Substitutions in a minibinder against a Cad96Ca-like receptor

The target is the tyrosine kinase receptor Cad96Ca-like from Amphiura filiformis.

Target sequence: MANRDLKSFLISSRATYDYVHTNEQEIRSTLSAVQLVLFAKQVADGMAYIAANQCIHRDLAARNILVGEDLVCKVADFGLARDVMNVRTYERTSDAPLPIRWMAIESLVDDIFTTESDVWSFGVVIWEIISLGARPYPGIGSKSLIQRLRRGYRMPCPKYCSQQLYDIILATWNSNPSMRPTFEELSSRLDMIIETESDYLALDIDDLIYDDVAGAEVDEQF

Starting binder: LDEDLKIFINRVLKRKDDDLELVVKKDTLKIVDKKGKVVAEWDEDNIDKLFDYLEKNGFIEDE

A model of the two together, with the target as the first chain:
């Protein structure tokens, strides 16, 4: 009955689908698209609370999010977190490894941590959720990552990610921190996706009555 | 060696151990302590191995 971290939970939710007539293989989540976006919404709400209390997390990642038995996510691991009033001079005392794949460009280059840099990390968390716990920037080493981000590189839209959701992710990775959405705005935009997807999934459930045997092809977007 | 990478590497070293410094001379990359002891060393062509060292020794997060 132990709570699991979100990264491990996402990995455990993977299933392989074989398409007999096309000889294709596909990895999908056993969780619905709505549930995956709901995880992102819950994290956004938790981060909105943290930001409203003038705290900066500094280590937002799927491994630092807990999933309860009720499938409710809670943001954890404030080991790097600091009160905004004291944060800018305190970061020099950490023994923890630097989480470079979740860090905003200004954090990597200028050692600047703000709520806006937490928003960048949240975009990486959405990408982790949609990619079912994959490691950010697959095939890119730590050295080249820093240089590529500076030149404008961003992770591409995941295979099963809608353009609407990917636009939210991209907005969190704006090179200008002041142009990134707030966590309250992100929560609202994710709610809109959930409401739309709930209507779509309700229609798909009616279609599934004809195909209630396993193996139905799923073509949904988040 | 790119100047931004040099600044980043020195910041990462100092964050974990204030006595460490990256020294770049000609074709070599060295991490030295305050006593001048060479802690680790690579050819400049091997910057990827320096980053492997940072990951292995807990300066930056590895897989």
């Amino acid at each position: 009955m132990a709570n699991r971290d979100l990264k491990s939970f996402l990995i455990s939710s993977r299933a392989t689908y074989d398409y007999v007539h096309t000889n294709e293989q596909e990895i999908r989540s056993t969780l619905s698209a709505v549930q995956l976006v709901l995880f992102a919404k819950q994290v956004a709400d938790g981060m909105a609370y943290i930001a409203a209390n003038q705290c900066i997390h500094r280590d937002l990642a799927a491994r630092n999010i807990l999933v309860g038995e009720d499938l409710v996510c809670k943001v954890a691991d404030f080991g790097l977190a600091r009160d905004v009033m004291n944060v800018r001079t305190y970061e020099r005392t950490s023994d923890a490894p630097l989480p470079i794949r979740w860090m905003a460009i200004e954090s990597l280059v200028d050692d600047i941590f703000t709520t806006e840099s937490d928003v960048w990390s949240f975009g990486v968390v959405i990408w982790e959720i949609i990619s079912l716990g994959a490691r950010p920037y697959p095939g890119i080493g730590s050295k080249s990552l820093i240089q590529r981000l500076r030149r404008g590189y961003r992770m591409p839209c995941p295979k099963y990610c809608s353009q609407q959701l990917y636009d939210i992710i991209l907005a969190t990775w704006n090179s200008n921190p002041s142009m990134r959405p707030t966590f309250e705005e992100l929560s609202s935009r994710l709610d809109m996706i959930i409401e739309t997807e709930s209507d779509y999934l309700a229609l798909d459930i009616d279609d599934l009555i004809y195909d209630d045997v396993a193996g139905a092809e799923v073509d949904e977007q988040f | 060696l790119d100047e931004d990478l040099k600044i980043f590497i020195n910041r990462v070293l100092k964050r974990k151990d204030d006595d460490l410094e990256l020294v770049v001379k000609k074709d070599t990359l060295k991490i030295v302590d305050k006593k001048g002891k060479v802690v680790a060393e690579w050819d400049e062509d091997n910057i990827d191995k320096l980053f492997d060292y940072l990951e292995k020794n807990g300066f930056i997060e590895d897989e």

All structures and binding changes here are computed predictions, not measurements.

Round 1 changes the starting binder from R to Y at position 11, I to Y at 47 and I to L at 60. R11 hydrogen-bonds to the backbone of target V109 and lies against target D110 and D111, while I47 rests on target K143 and I60 on target I100. Is predicted binding lower or higher afterward?

Result: Much lower, and the start remains the incumbent. The variant cannot be placed reliably on the target, so no contacts explain the loss.

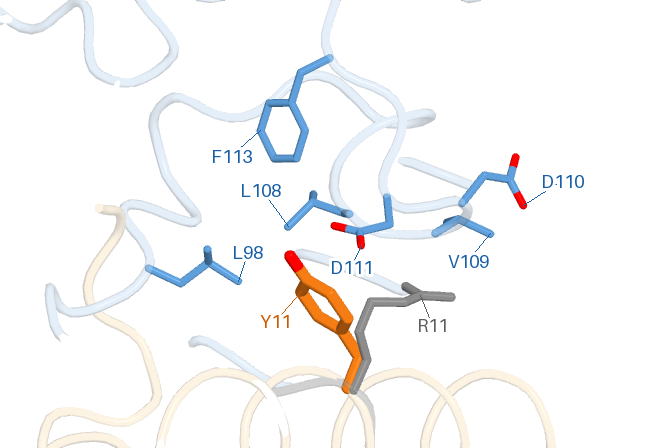
R to Y at 11, overlaid on the earlier pose near target V109, D110 and D111, with the old side chain gray, the new orange and target residues blue. The close-ups each come from a single predicted structure, whose polar contacts are dashed; a bond that most other predictions lack is treated as absent in the text.

Round 2 tries R to L at position 11, E to Q at 61 and E to L at 63. R11 sits by target V109 to D111. E61 forms a salt bridge with target R63 and a backbone hydrogen bond with target L98, and E63 leans on target R135. True or false: this costs predicted binding.

Result: True, a great deal. No dependable pose emerges. Removing two acids beside target arginines may hurt, but the substitutions cannot be separated.

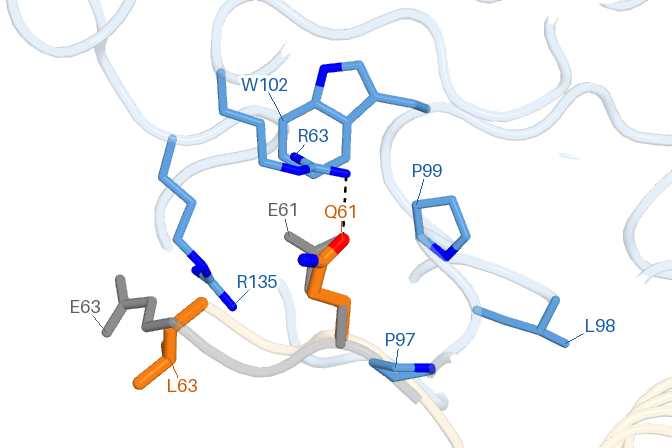
E to Q at 61 and E to L at 63, with target R63, L98 and R135.

Round 3 makes I to K at position 7 and R to V at 11. In the first helix, I7 has no lasting target contact, while R11 lies along target V109 to D111. Should the pair go forward?

Result: Yes; predicted binding improves, making this the incumbent. K7 forms a salt bridge with target D110, and both new side chains touch target V109. Binder R15 gains a salt bridge with target D111, and binder V12 replaces F8 against target L98. Compact valine may fit where larger leucine and tyrosine do not, or K7 may supply the gain.

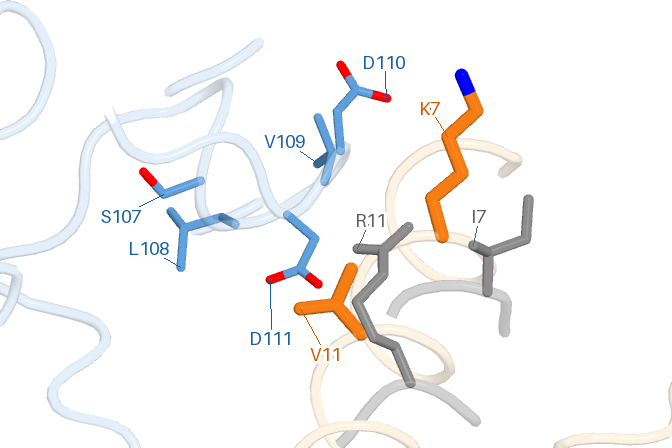
I to K at 7 and R to V at 11, with target V109, D110 and D111.

Round 4 tests L to V at position 5 and F to H at 8. L5 nestles against target K143, I146 and Q147, and F8 against target I100, L108 and I146. Does this reduce predicted affinity?

Result: Yes, sharply. V5 reaches only target Q147. H8 adds a hydrogen bond to the backbone of target L108 but loses target I100. Smaller or more polar side chains probably cover this greasy patch poorly.

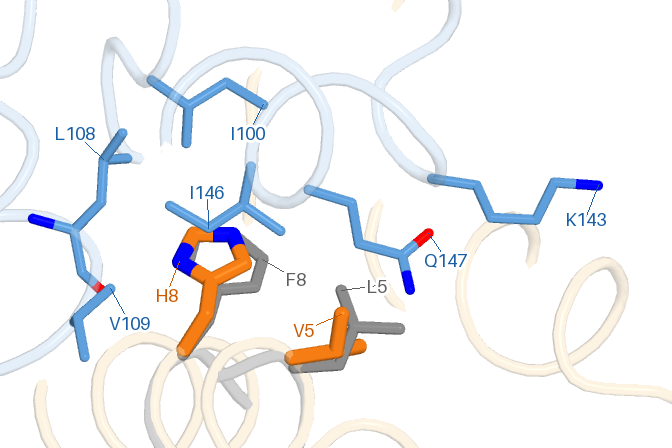
L to V at 5 and F to H at 8, with target I100, L108, I146 and Q147.

Round 5 brings R to L at position 15 and F to D at 51. R15 pairs with target D111 and touches target L98 and F113, though it lies near the like charge of target R58. F51, in the second helix, covers target S142 and K143. Is computed binding lower or higher?

Result: Far lower, with no trustworthy pose. Losing a salt bridge and an aromatic contact together is a plausible cause.

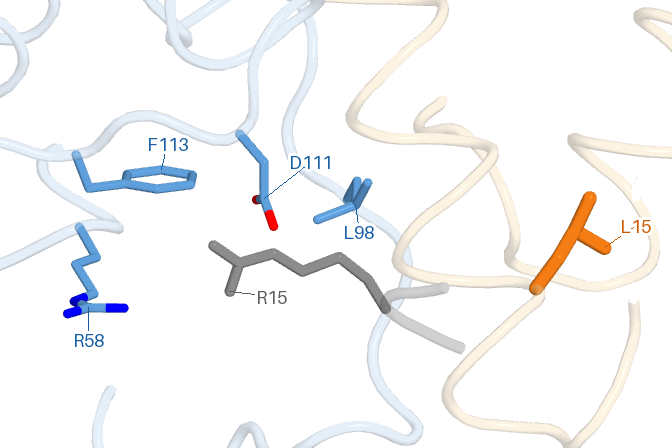
R to L at 15, overlaid on the earlier pose near target R58, L98, D111 and F113.

Round 6 substitutes I to V at position 47 and D to Y at 62. I47 rests on target K143, and D62, in the binder's tail, only grazes target R135. True or false: modelled binding suffers.

Result: True, badly. V47 still meets target K143, and Y62 gains a backbone hydrogen bond to target R135, so the contacts leave the drop unexplained.

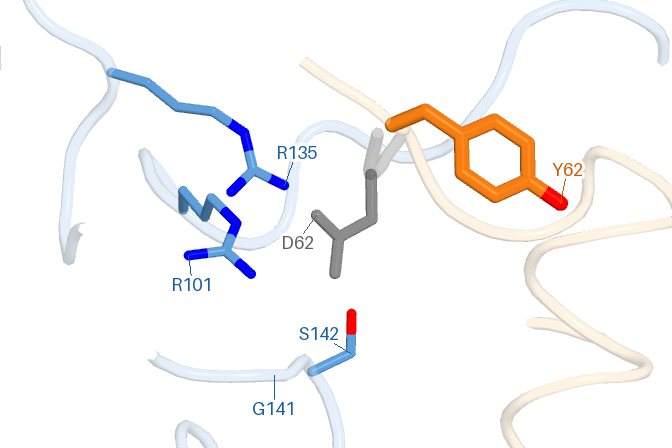
D to Y at 62, with target R101, R135 and S142.

Round 7 offers D to N at position 48 and F to W at 51. D48 forms a salt bridge with target K143, and F51 lies over target S142 and K143. Are these worth keeping?

Result: No; they seem to weaken predicted binding. N48 trades the salt bridge for a hydrogen bond. W51 reaches target I146 and hydrogen-bonds to target S142, as binder E63 now does, but binder E55 loses its bond to that serine. The added contacts may not repay the lost charge pair.

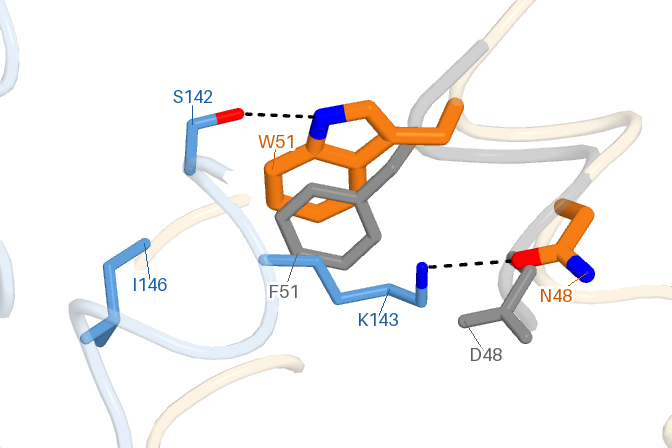
D to N at 48 and F to W at 51, with target S142, K143 and I146.

Round 8 combines R to H at position 15, E to S at 61 and D to N at 62. R15 pairs with target D111 near target R58. E61 pairs with target R63 and runs along target P97 to P99, and D62 brushes target R135. Does expected affinity fall?

Result: No, it rises, and all three enter the incumbent. H15 keeps target L98 and F113 and hydrogen-bonds to target D111 and R92, probably easing repulsion from target R58. S61 gives up the salt bridge but retains its backbone bond to target L98. N62 hydrogen-bonds to target R101, S142 and R135, perhaps anchoring the tail. No single substitution can claim the gain.

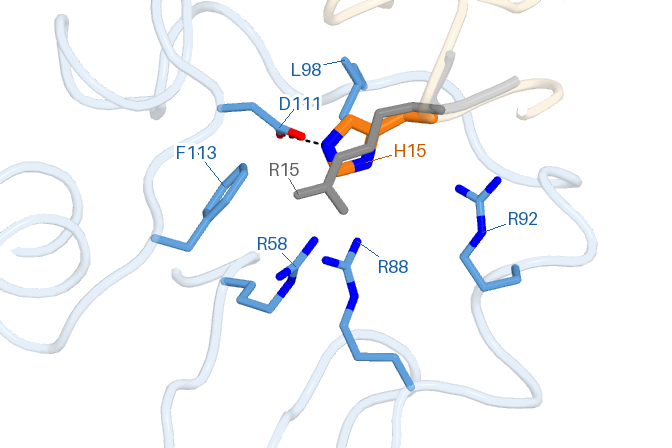
R to H at 15, with target R58, R92, L98, D111 and F113.

Round 9 applies D to S at position 19, I to V at 47 and E to D at 63. D19 lies in a loop without lasting target contact, I47 touches target K143, and E63 now forms a salt bridge with target R63. Is predicted binding lower or higher?

Result: Higher, so the incumbent takes all three. S19 stays out of contact, V47 keeps target K143, and D63 hydrogen-bonds to target R63 through its own backbone. These changes do not readily explain the gain. Since V47 is tolerated here, Y62 becomes the likelier culprit in round 6.

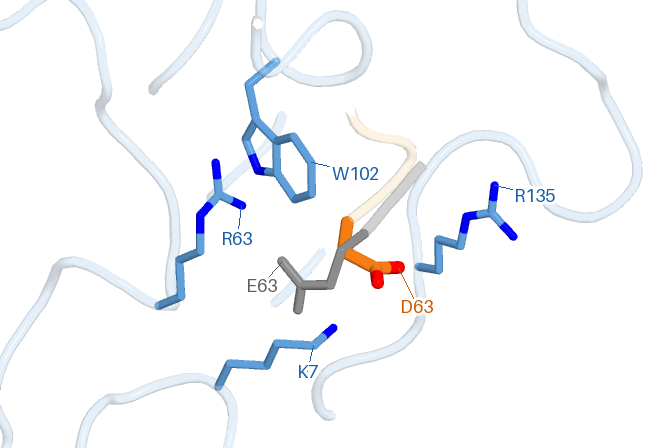
E to D at 63, with target R63, W102 and R135.

Round 10 introduces V to W at position 47 and S to W at 61. V47 meets target K143, while S61 touches target P97 and shares a backbone hydrogen bond with target L98. True or false: computed binding is lost.

Result: True, heavily, and the pose becomes uncertain. Either tryptophan may crowd its site; the variant with tyrosine at 47 also lacked a clear pose.

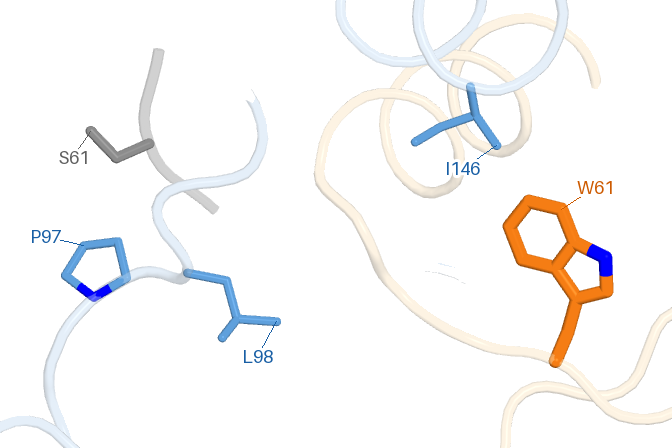
S to W at 61, overlaid on the earlier pose near target P97 and L98.

Round 11 makes D to L at position 2 and F to E at 51. D2 skims target Q147, and F51 covers target S142 and K143. Should these be adopted?

Result: No; predicted binding drops steeply. L2 finds no steady partner. E51 hydrogen-bonds to target S142 but leaves target K143, and binder L5 loses target K143, I146 and Q147. New bonds from binder K16 to the target backbone apparently cannot replace that packing.

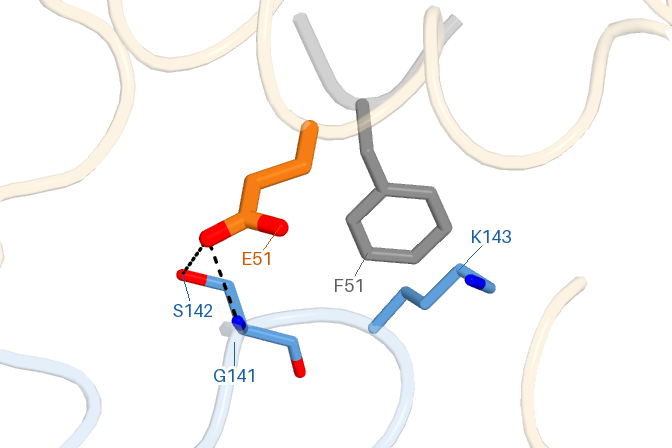
F to E at 51, with target G141, S142 and K143.

Round 12 alters the tail with F to E at position 59, S to A at 61 and N to Q at 62. F59 and S61 make backbone hydrogen bonds with target L98, S61 touches target P97, and N62 bonds to target R101, S142 and R135. Does this reduce modelled affinity?

Result: Yes, it does. The bonds to target L98 survive, but A61 loses target P97 and Q62 keeps only its backbone bond to target R135. Binder K16 and D63 also lose hydrogen bonds. Glutamine may be too long to reproduce asparagine's network.

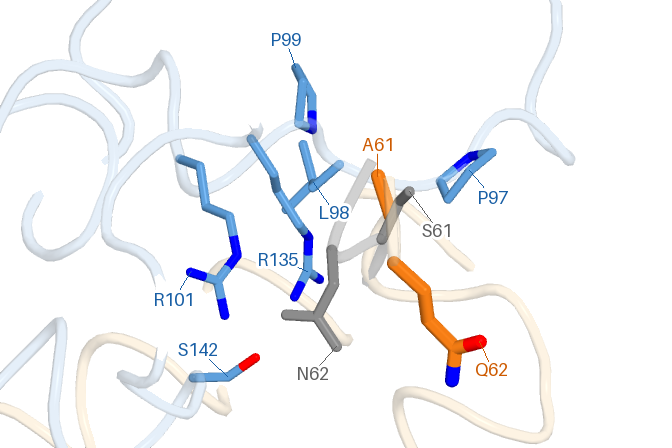
S to A at 61 and N to Q at 62, with target P97, R101, R135 and S142.

Round 13 tries K to D at position 14 and F to Y at 59. K14 forms a salt bridge with target D111, and F59 meets target L98 backbone to backbone. Is expected binding lower or higher?

Result: Much lower, without a reliable pose. An acid facing target D111 would probably turn attraction into repulsion, though Y59 may contribute.

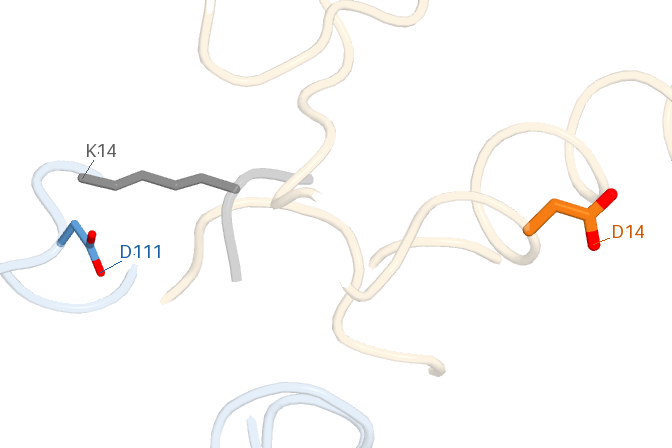
K to D at 14, overlaid on the earlier pose near target D111.

Round 14 tests E to L at position 55, G to N at 58 and F to Q at 59. E55 hydrogen-bonds to target S142, G58 lightly touches target D95 to P97, and F59 bonds to the backbone of target L98. True or false: predicted binding declines.

Result: True, greatly. L55 loses target S142, N58 settles against target P97, and Q59 keeps the backbone bond. Binder H15 gains a bond to target A96 as binder K16 loses one to target D95. The missing serine bond may matter, as may glycine's flexibility where the tail begins.

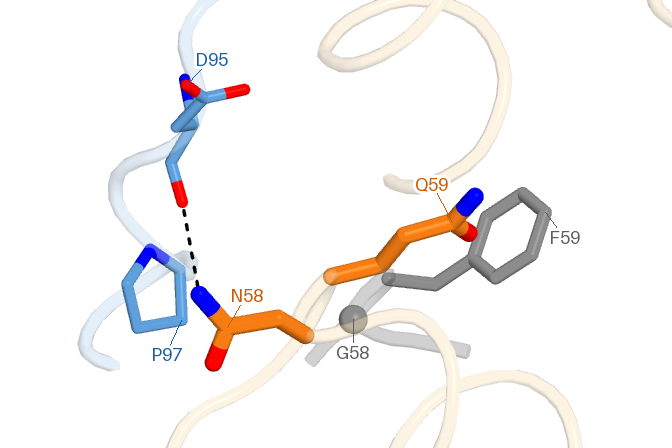
G to N at 58 and F to Q at 59, with target D95 and P97.

Round 15 pairs L to T at position 5 with F to W at 51. L5 lies against target K143, I146 and Q147, and F51 against target S142 and K143. Should this pair go forward?

Result: No; computed binding falls a long way. T5 scarcely reaches target Q147. W51 keeps phenylalanine's partners, but binder V47 loses target K143. As with valine, a short side chain at 5 seems unable to span the site.

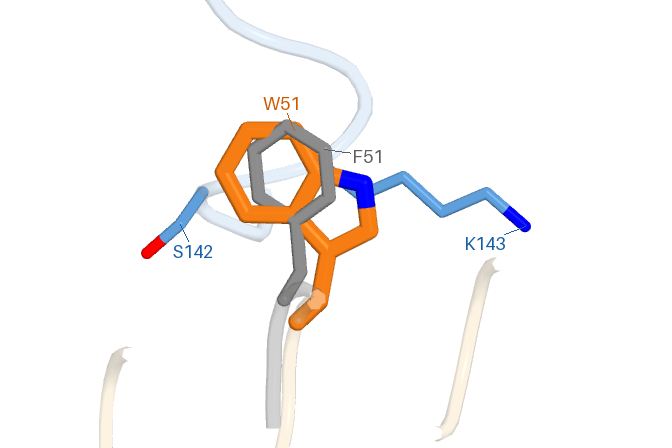
F to W at 51, with target S142 and K143.

The best design is the incumbent from round 9, carrying the substitutions of rounds 3, 8 and 9. It is predicted to bind far better than the start, with a confidently modelled interface.

Final binder: LDEDLKKFINVVLKHKDDSLELVVKKDTLKIVDKKGKVVAEWDEDNVDKLFDYLEKNGFISND

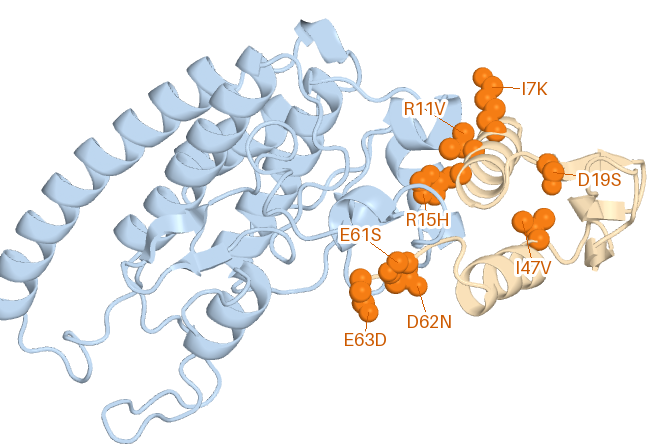
The final complex, with the target pale blue, the binder pale orange and side chains that differ from the start as orange spheres.

What does this target want from a binder? The predictions favor substantial hydrophobic side chains: L5 and F8 around target I146, and F51 over target S142 and K143. Compact V11 and V47 suit target V109 and K143, while V12 and H15 cover target L98. They also favor complementary charges, with K7 and K14 facing target D110 and D111, and D4 and D48 facing target R150 and K143. E55 supplies a hydrogen bond to target S142. In the tail, F59 and S61 pair with the backbone of target L98, I60 rests on target I100, and short, polar N62 links target R101, R135 and S142.

The predictions disfavor shrinking 5, making 8 polar, replacing the phenylalanines at 51 and 59, putting an acid at 14, and adding large aromatics at 11, 47, 61 or 62. Every round changes several residues at once, so each of these preferences is an inference.